Side-chain replacements in a minibinder against a YadA family adhesin

The target was a YadA family autotransporter adhesin from Snodgrassella.

Target sequence: TNSTEGAVSVGDASKGVYRQITGVAAGTADTDAVNVAQLKGVDNQVSRINEYVNQINDNVHRVERRAYSGTAMAMALSGAYLPSLNGGEQTVGVGVGAYRGYGAIGVNYKAASKNGKITWGAGVSTTGKEVAVNSVLGFKW

Starting binder sequence: ERVKELELKSSKGQTISVEIVTDDDGNTLVTIKAYDDDDDDDDVRVTVTIKYDAEDDTVTMDIKEYN

Predicted starting complex, target first:
């Protein structure tokens, strides 16, 4: 049996009698009684944990949005086809990307030097909330 | 002076604009802007500016982010 001795009752449920035990110091040993202050301490810790869990959940959603938006923007930029350039020419390409419910549009610009051996450009993409940029420099010999 | 413009808009209010200005000497200024998806076209989120100096054969690029 879990008890080594008889039990101590402070009431009588058949008569609807229930009593408080007051003046109880905080328990320290495993077999001590705990008081309401100790239970409130645990309740406060549970409340703090719930707040922290909510913050983690919000952070996870923010990271998810940024990751999926970034993927959509990268797809928009990589899908923006640019025609081949002759020397001195410029080109603009547009693209769209979508990933896991996020959509992005993107624009690439590229130009070549007069002799065609140096190219440069930049791209911009947006989901409406997020923006992304790239830049490029290319050489040919 | 030659000016070329492109504006890409989606049905969800996403906008990117490109303006390319080339003078008779071949100097070029490119401005690429992305806009916020609210109803004000002045809410620019990113501006990329590319300047090509034809005399020096040099390119400078500036990126300004708003958020």
């Amino acid at each position: 049996t879990n008890s080594t001795e008889g039990a101590v009752s402070v009431g009588d449920a058949s008569k609807g009698v229930y009593r408080q035990i007051t003046g109880v110091a905080a328990g320290t040993a495993d077999t001590d009684a705990v008081n309401v202050a100790q239970l409130k301490g645990v309740d406060n810790q549970v409340s703090r944990i719930n707040e922290y869990v909510n913050q983690i959940n919000d952070n996870v959603h923010r990271v998810e949005r940024r990751a999926y938006s970034g993927t959509a923007m990268a797809m928009a930029l990589s899908g923006a086809y640019l025609p081949s350039l002759n020397g001195g020419e410029q080109t603009v390409g547009v693209g769209v990307g979508a990933y896991r419910g996020y959509g992005a549009i993107g624009v690439n610009y590229k130009a070549a030097s007069k002799n065609g051996k140096i190219t440069w450009g930049a791209g911009v993409s947006t989901t409406g909330k997020e923006v992304a940029v790239n830049s490029v420099l290319g050489f040919k010999w | 002076e030659r000016v070329k413009e492109l504006e890409l808009k989606s049905s969800k209010g996403q906008t990117i604009s490109v303006e390319i200005v080339t003078d008779d000497d071949g100097n070029t200024l490119v401005t690429i802007k992305a806009y916020d998806d609210d109803d004000d076209d002045d809410d620019v989120r990113v501006t990329v500016t590319i300047k090509y100096d034809a005399e020096d054969d040099t390119v400078t690029m500036d990126i300004k982010e708003y958020n």

All structures and changes in binding described here were computed, and none was checked by experiment.

Round 1 tested D42P/M61E. The predicted result was an improvement, and the variant became the reference. On binder strand 5, Met61 had rested against target Gly121, whereas Glu61 formed a hydrogen bond with target Ser135. Binder loop position 42 had no steady target contact before or after. A carboxylate is a good partner for a serine hydroxyl and may explain the gain, although the proline could also have helped by stiffening its loop.

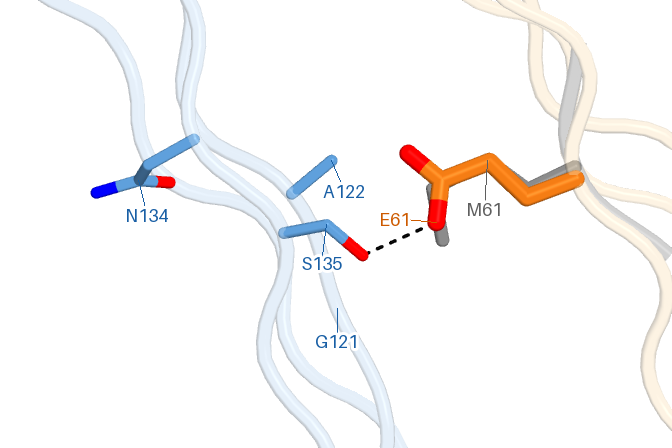
M61E is shown with the old side chain in gray, the new one in orange, and target Gly121, Ala122, Asn134 and Ser135 in blue. Each close-up shows one of several predicted models, with close polar atoms joined by dashes; the description keeps to bonds found in a majority of the models.

Round 2 tested L8F/Y52N/E61K. Predicted association with the target was strongly disfavored relative to the reference, which was kept. In the reference, binder Leu8 on strand 1 lay against target Val94, Ile105 and Val107, Tyr52 on strand 4 met target Trp120, and Glu61 bonded to target Ser135. The variant could not be placed reliably, so its contacts were unknown. Crowding at position 8, loss of the ring at 52 and charge reversal at 61 were all possible causes.

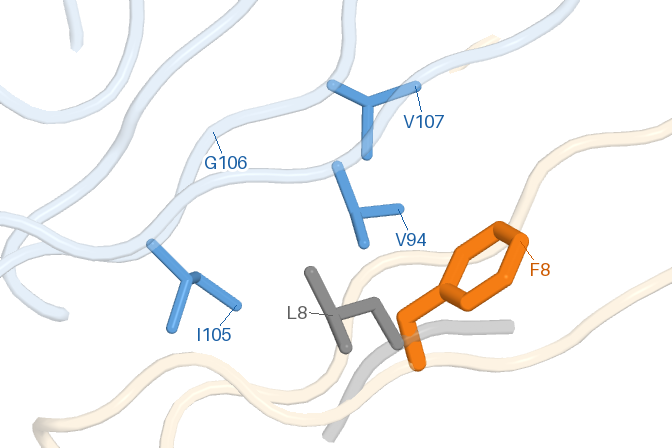
L8F is laid onto the earlier design's pose, beside target Val94, Ile105, Gly106 and Val107.

Round 3 tested L8N/V18I. Modelling suggested poorer binding, and the pair was dropped. Binder Val18, on strand 2, had only grazed target Val107, while Leu8 sat among aliphatic target side chains. No dependable pose emerged. A polar asparagine would be expected to suit that greasy patch poorly, but its effect could not be separated from that of the larger Ile18.

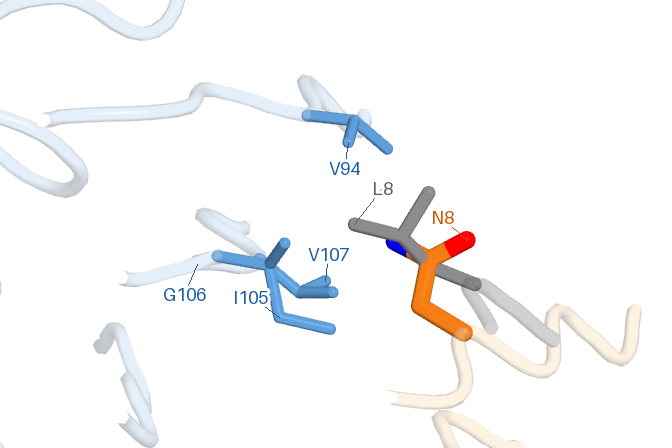
L8N is shown with target Val94, Ile105, Gly106 and Val107.

Round 4 tested K4F/S10T. The computed outcome was an improvement, and both replacements were carried forward. On binder strand 1, Lys4 had lacked a steady partner, whereas Phe4 settled against target Val92. Thr10 turned the serine's marginal contact with target Ile105 into proper packing. Meanwhile, binder Leu6 gave up target Val92 and binder Leu8 gave up target Ile105. The new ring and methyl group may have covered these nonpolar residues better than the leucines had.

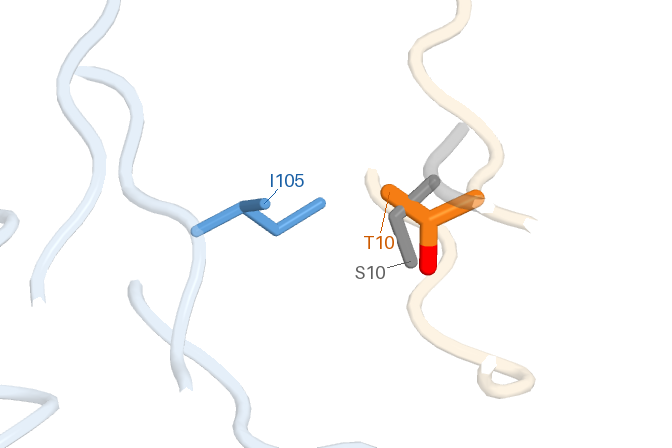
S10T is shown with target Ile105.

Round 5 tested D36S/V59P. Association was predicted to be much less favorable than for the reference, which stood. Binder Asp36, in a loop, had brushed target Gly128, and Val59 on strand 5 had leaned on target Trp120. The variant's position was too uncertain to assign contacts. Proline lacks a backbone NH and can disturb a strand, but this round did not isolate its effect.

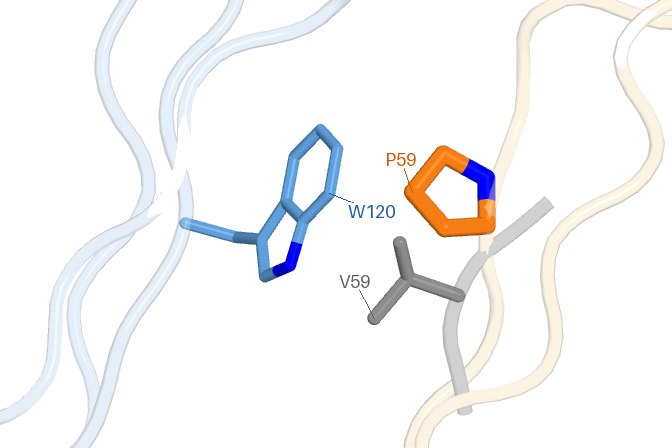
V59P is laid onto the earlier design's pose, beside target Trp120.

Round 6 tested D36S/D37G. The calculation pointed to poorer binding, and neither replacement was kept. Binder Asp37 had lain against target Gly128 and formed a salt bridge with target Lys129, but neither new loop residue held a steady contact. Binder Gln14, on strand 2, also lost its hydrogen bonds to the backbone of target Gly103 and Thr127 and its contact with target Ile105. It engaged target Gly128 instead, while binder Ala34 met target Val131. The new contacts apparently did not make up for the old ones.

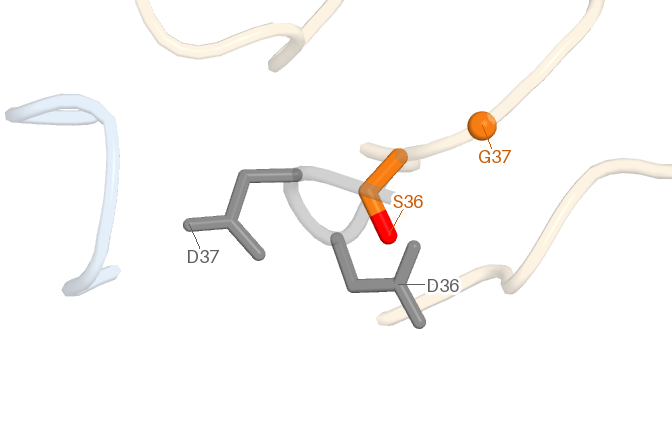
D37G and D36S are shown with the old binder laid onto the new pose and no target residue close enough to draw.

Round 7 tested F4H/Y35F/D37E. The prediction was a large setback, so the reference was unchanged. Binder His4 lost the contact that phenylalanine had made with target Val92, and Phe35 on strand 3 lost the tyrosine's faint contacts with target Thr126 and Gly128. Binder Glu37 touched target Gly128 and Lys129 but formed no salt bridge, despite keeping the charge. Either the more polar ring at 4 or the longer acid at 37 could have accounted for much of the loss.

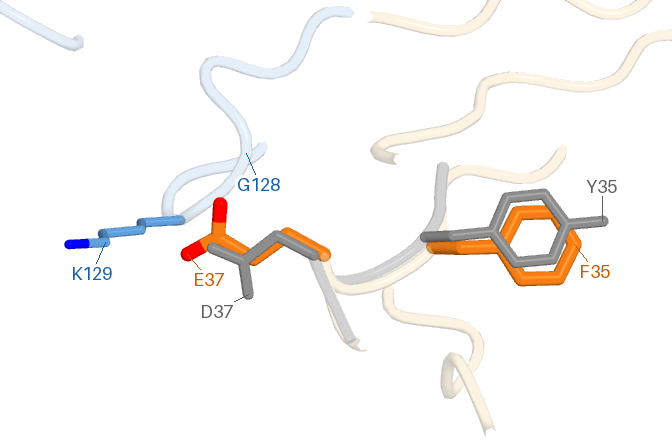
D37E and Y35F are shown with target Gly128 and Lys129.

Round 8 tested D37G/V59P. For this binder, modelled association was heavily disfavored, and the variant was set aside. It removed the acid that had paired with target Lys129 and altered the residue beside target Trp120. Disturbing two separate parts of the interface may have been too costly, though there was no trustworthy pose to confirm this.

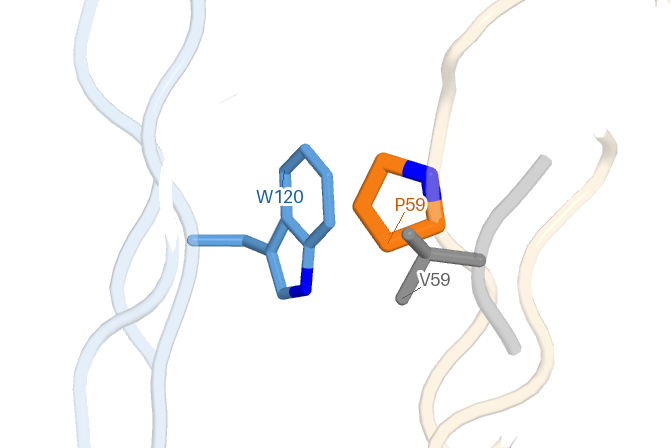
V59P is shown with target Trp120.

Round 9 tested D36S/D37G/V59P. Modelling indicated far poorer binding, and the reference was retained. The original residues had contacted target Gly128, Lys129 and Trp120, and their replacements could not be located with confidence. The variant differed from that of round 6 only by V59P and fell further, which suggested that proline carried a cost in this particular sequence.

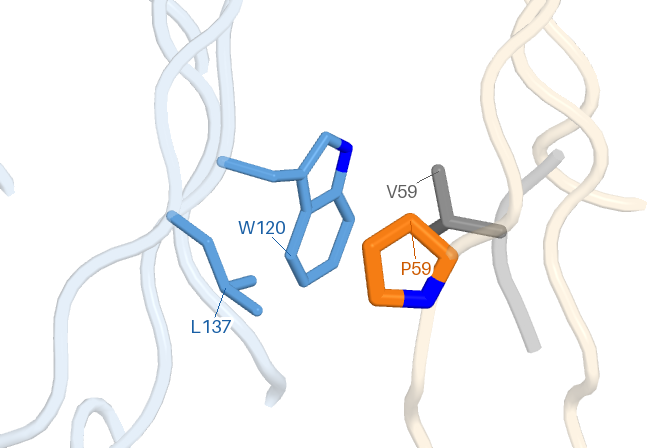
V59P is shown with target Trp120 and Leu137.

Round 10 tested I16L/D37N. The computed result was a setback, and the pair was discarded. Binder Ile16, on strand 2, had spanned target Ile105, Gly106, Val107, Val124, Ser125 and Thr126, and leucine kept all but Ser125. Binder Asn37 made no steady contact, and Gln14 again left target Gly103, Ile105 and Thr127, this time for target Thr126 and Gly128. Asparagine resembles aspartate in size but is neutral, so the loop may have needed the charge, although the altered branching at 16 could also have mattered.

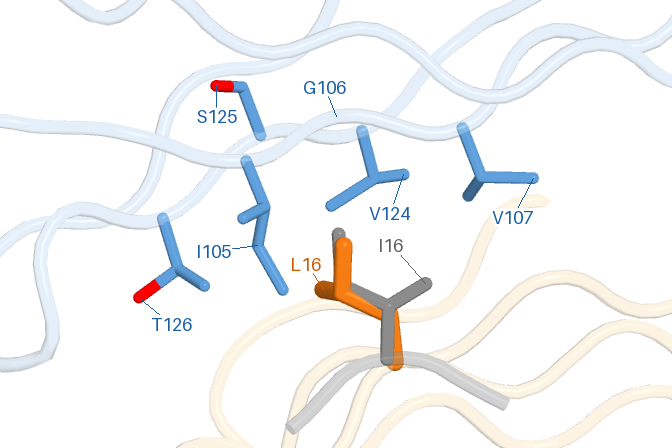
I16L is shown with target Ile105, Gly106, Val107, Val124, Ser125 and Thr126.

Round 11 tested S17T/D37G. Predicted association fell far below that of the reference, which stayed in place. Binder position 17, on strand 2, had no steady target contact as either residue. Gly37 lost the contacts with target Gly128 and Lys129, and binder Gln14 rearranged as in round 10. This recurrence suggested that Asp37 helped hold Gln14 in position. The contacts did not explain why the loss was larger than in round 6.

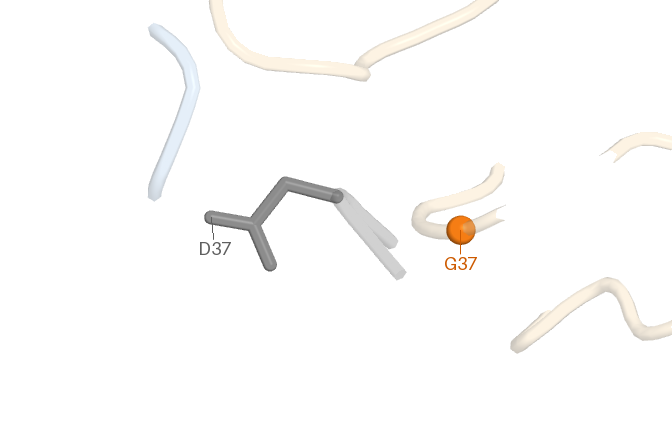
D37G is shown with the old binder laid onto the new pose and no target residue near enough to appear.

Round 12 tested E7L/D36S. The calculation suggested better binding, and this variant became the reference. Binder position 7, on strand 1, made no steady target contact before or after, and Ser36 skimmed target Gly128 just as aspartate had. The contacts therefore did not explain the gain. Both replacements removed a negative charge, so an indirect effect was possible.

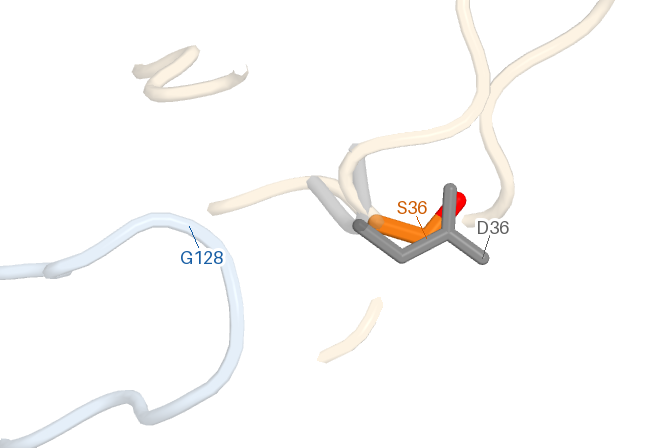
D36S is shown with target Gly128.

Round 13 tested D37G/V59P on the updated reference. The predicted outcome was a large setback, and the pair was not adopted. Binder Pro59 kept the valine's contact with target Trp120, and nearby binder Asp57 gained a contact with target Ser113 and a hydrogen bond to the backbone of target Lys114. Gly37, however, lost hold of target Gly128 and Lys129, and binder Gln14 again lost its backbone partners. The lost contacts pointed more to position 37 than to 59.

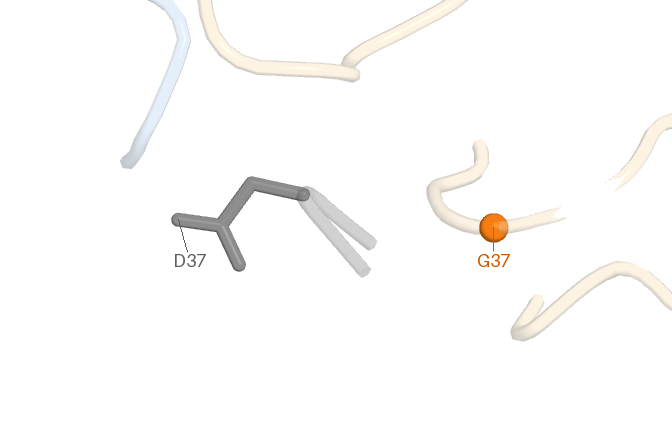
D37G is shown with the old binder overlaid on the new pose and no target residue within drawing range.

Round 14 tested I16Y/A34V/Y52D. Computed association was strongly disfavored relative to the reference, which was kept. Binder Ile16 had covered the patch around target Val107 and Val124, Ala34 on strand 3 had touched target Val131, and Tyr52 had met target Trp120. No reliable complex was obtained. The larger residues at 16 and 34 may not have fitted, and aspartate would be a poor substitute for a ring beside tryptophan.

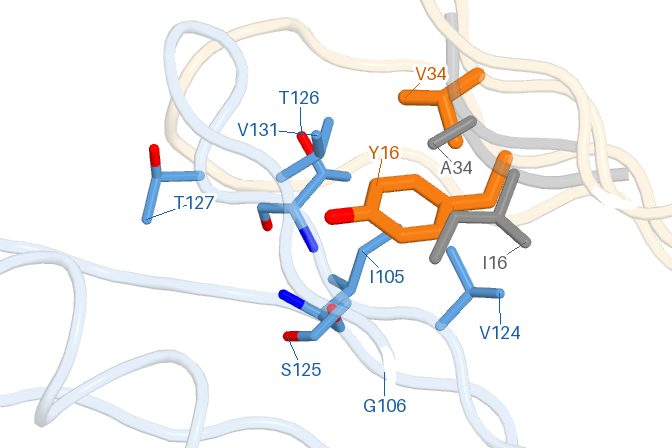
I16Y and A34V are laid onto the earlier design's pose, with target Ile105, Gly106, Val124 through Thr127, and Val131.

Round 15 tested R45Y/Y52F. Modelling suggested much poorer binding, and both replacements were dropped. On binder strand 4, Arg45 had formed a hydrogen bond to the backbone of target Lys129, and Tyr52 had rested on target Trp120. The variant's placement was uncertain. Tyrosine may have been unable to mimic the long, flexible arginine, though loss of the hydroxyl at 52 could not be ruled out as a cause.

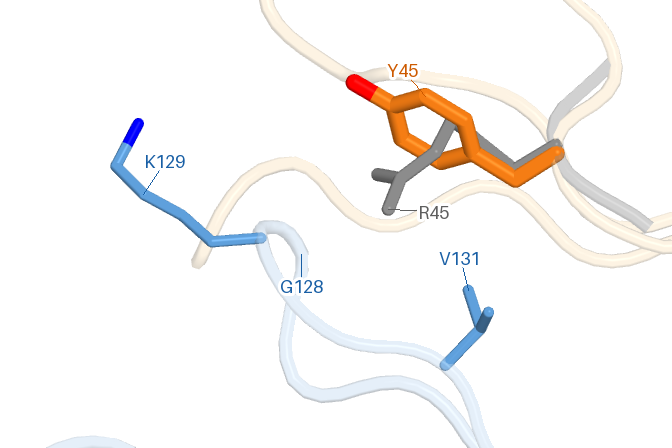
R45Y is laid onto the earlier design's pose, beside target Gly128, Lys129 and Val131.

Round 16 tested V18F/R45W. The prediction amounted to a large setback, and the reference stood. Binder Phe18 reached beyond target Val107 to Tyr109 and Val124, while Trp45 lost the bond to target Lys129 and found no steady partner. The pose shifted, bringing new contacts with target Gln90, Trp120 and Leu137 but separating binder Leu8, Thr10 and Gln14 from target Val94, Ile105 and Gly103, respectively. The added bulk seemed to gain local contacts at the expense of the overall fit.

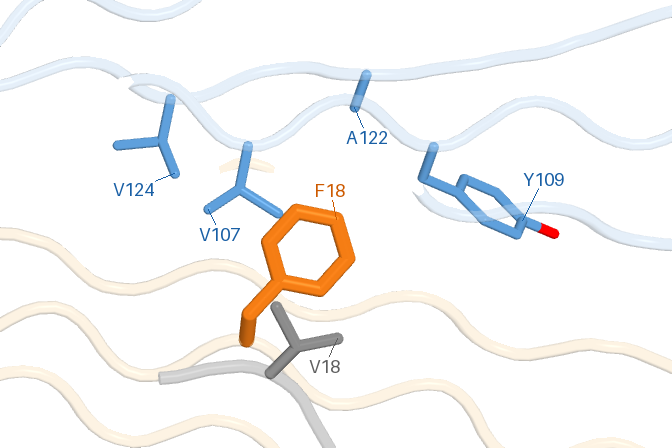
V18F is shown with target Val107, Tyr109, Ala122 and Val124.

Round 17 tested V48L/I63T. Association was predicted to be less favorable than for the reference, and the variant was set aside. On binder strand 4, Leu48 kept target Val124 but traded target Val133 for Ala122. On strand 5, Thr63 still touched target Val133, as isoleucine had. Binder Thr22 gained a hydrogen bond to target Gln90, while Thr10 lost target Ile105. Thinner nonpolar cover over target Val133 was a plausible cause.

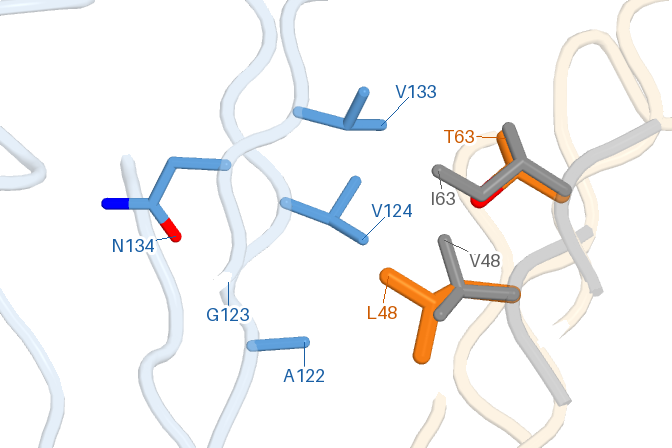
V48L and I63T are shown with target Ala122, Gly123, Val124, Val133 and Asn134.

Round 18 tested E19N/E55K/V59P. The calculation indicated better binding, and all three replacements were kept. Binder positions 19, on strand 2, and 55, in a loop, had no steady target contact before or after. Pro59 stayed against target Trp120, and binder Asp57 gained contacts with target Ser113 and Lys114, including a hydrogen bond to the latter's backbone. Similar contacts in round 13 suggested that proline repositioned this segment. Yet every earlier variant with Pro59 had fared far worse than its reference, so its value probably depended on the surrounding sequence, and no single replacement could be credited.

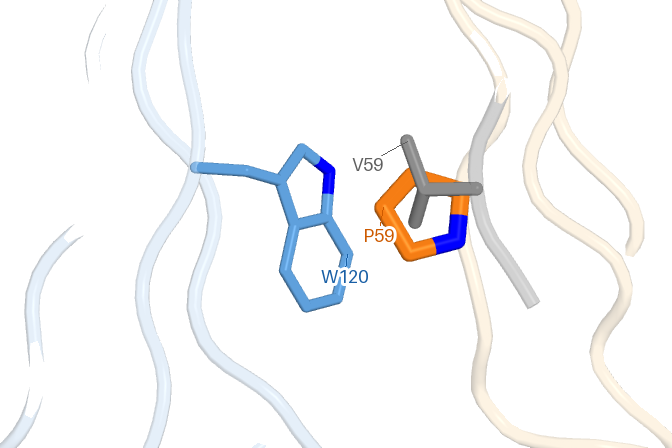
V59P is shown beside target Trp120.

The round 18 variant was the best design overall and was predicted to bind far better than the start. It carried K4F/E7L/S10T/E19N/D36S/D42P/E55K/V59P/M61E.

Final binder sequence: ERVFELLLKTSKGQTISVNIVTDDDGNTLVTIKAYSDDDDDPDVRVTVTIKYDAKDDTPTEDIKEYN

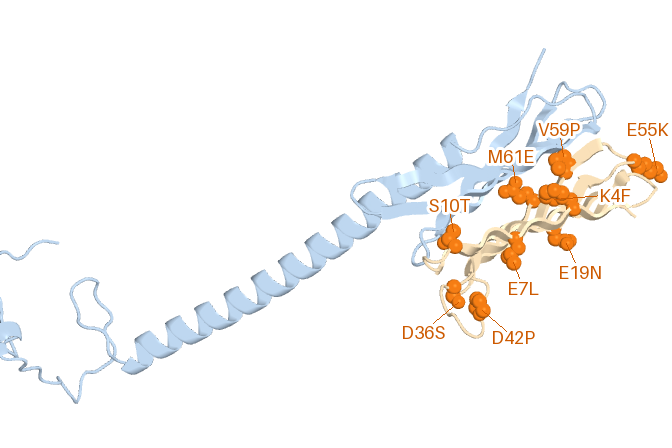
The whole final complex is shown with the target in pale blue, the binder in pale orange, and side chains that differ from the start as orange spheres.

The predictions favored a binder that covered the target's strands with closely fitting, mostly nonpolar side chains. Binder Phe4, Leu8, Thr10, Ile16 and Val18 covered target Val92, Val94, Ile105 and Val107. Aliphatic residues at binder positions 20, 30 and 50 met target Tyr109, and those at 32, 34, 46, 48 and 63 met target Val124, Val131 and Val133. The rings of binder Tyr52 and Pro59 lay against target Trp120.

Around this surface, the predictions favored specific polar partners: binder Gln14 for the backbone of target Gly103 and Thr127, Arg45 for the backbone of target Lys129, Asp57 for the backbone of target Lys114, and Glu61 for target Ser135. They also favored binder Asp37 beside target Gly128. Every variant that replaced it lost ground, although its salt bridge to target Lys129 was not among the final model's steady contacts. Because replacements always came in groups, the changes to avoid remained inferences: replacing Asp37, adding aromatic bulk at 8, 16, 18 or 45, and putting more polar side chains at 4, 8, 52 or 63.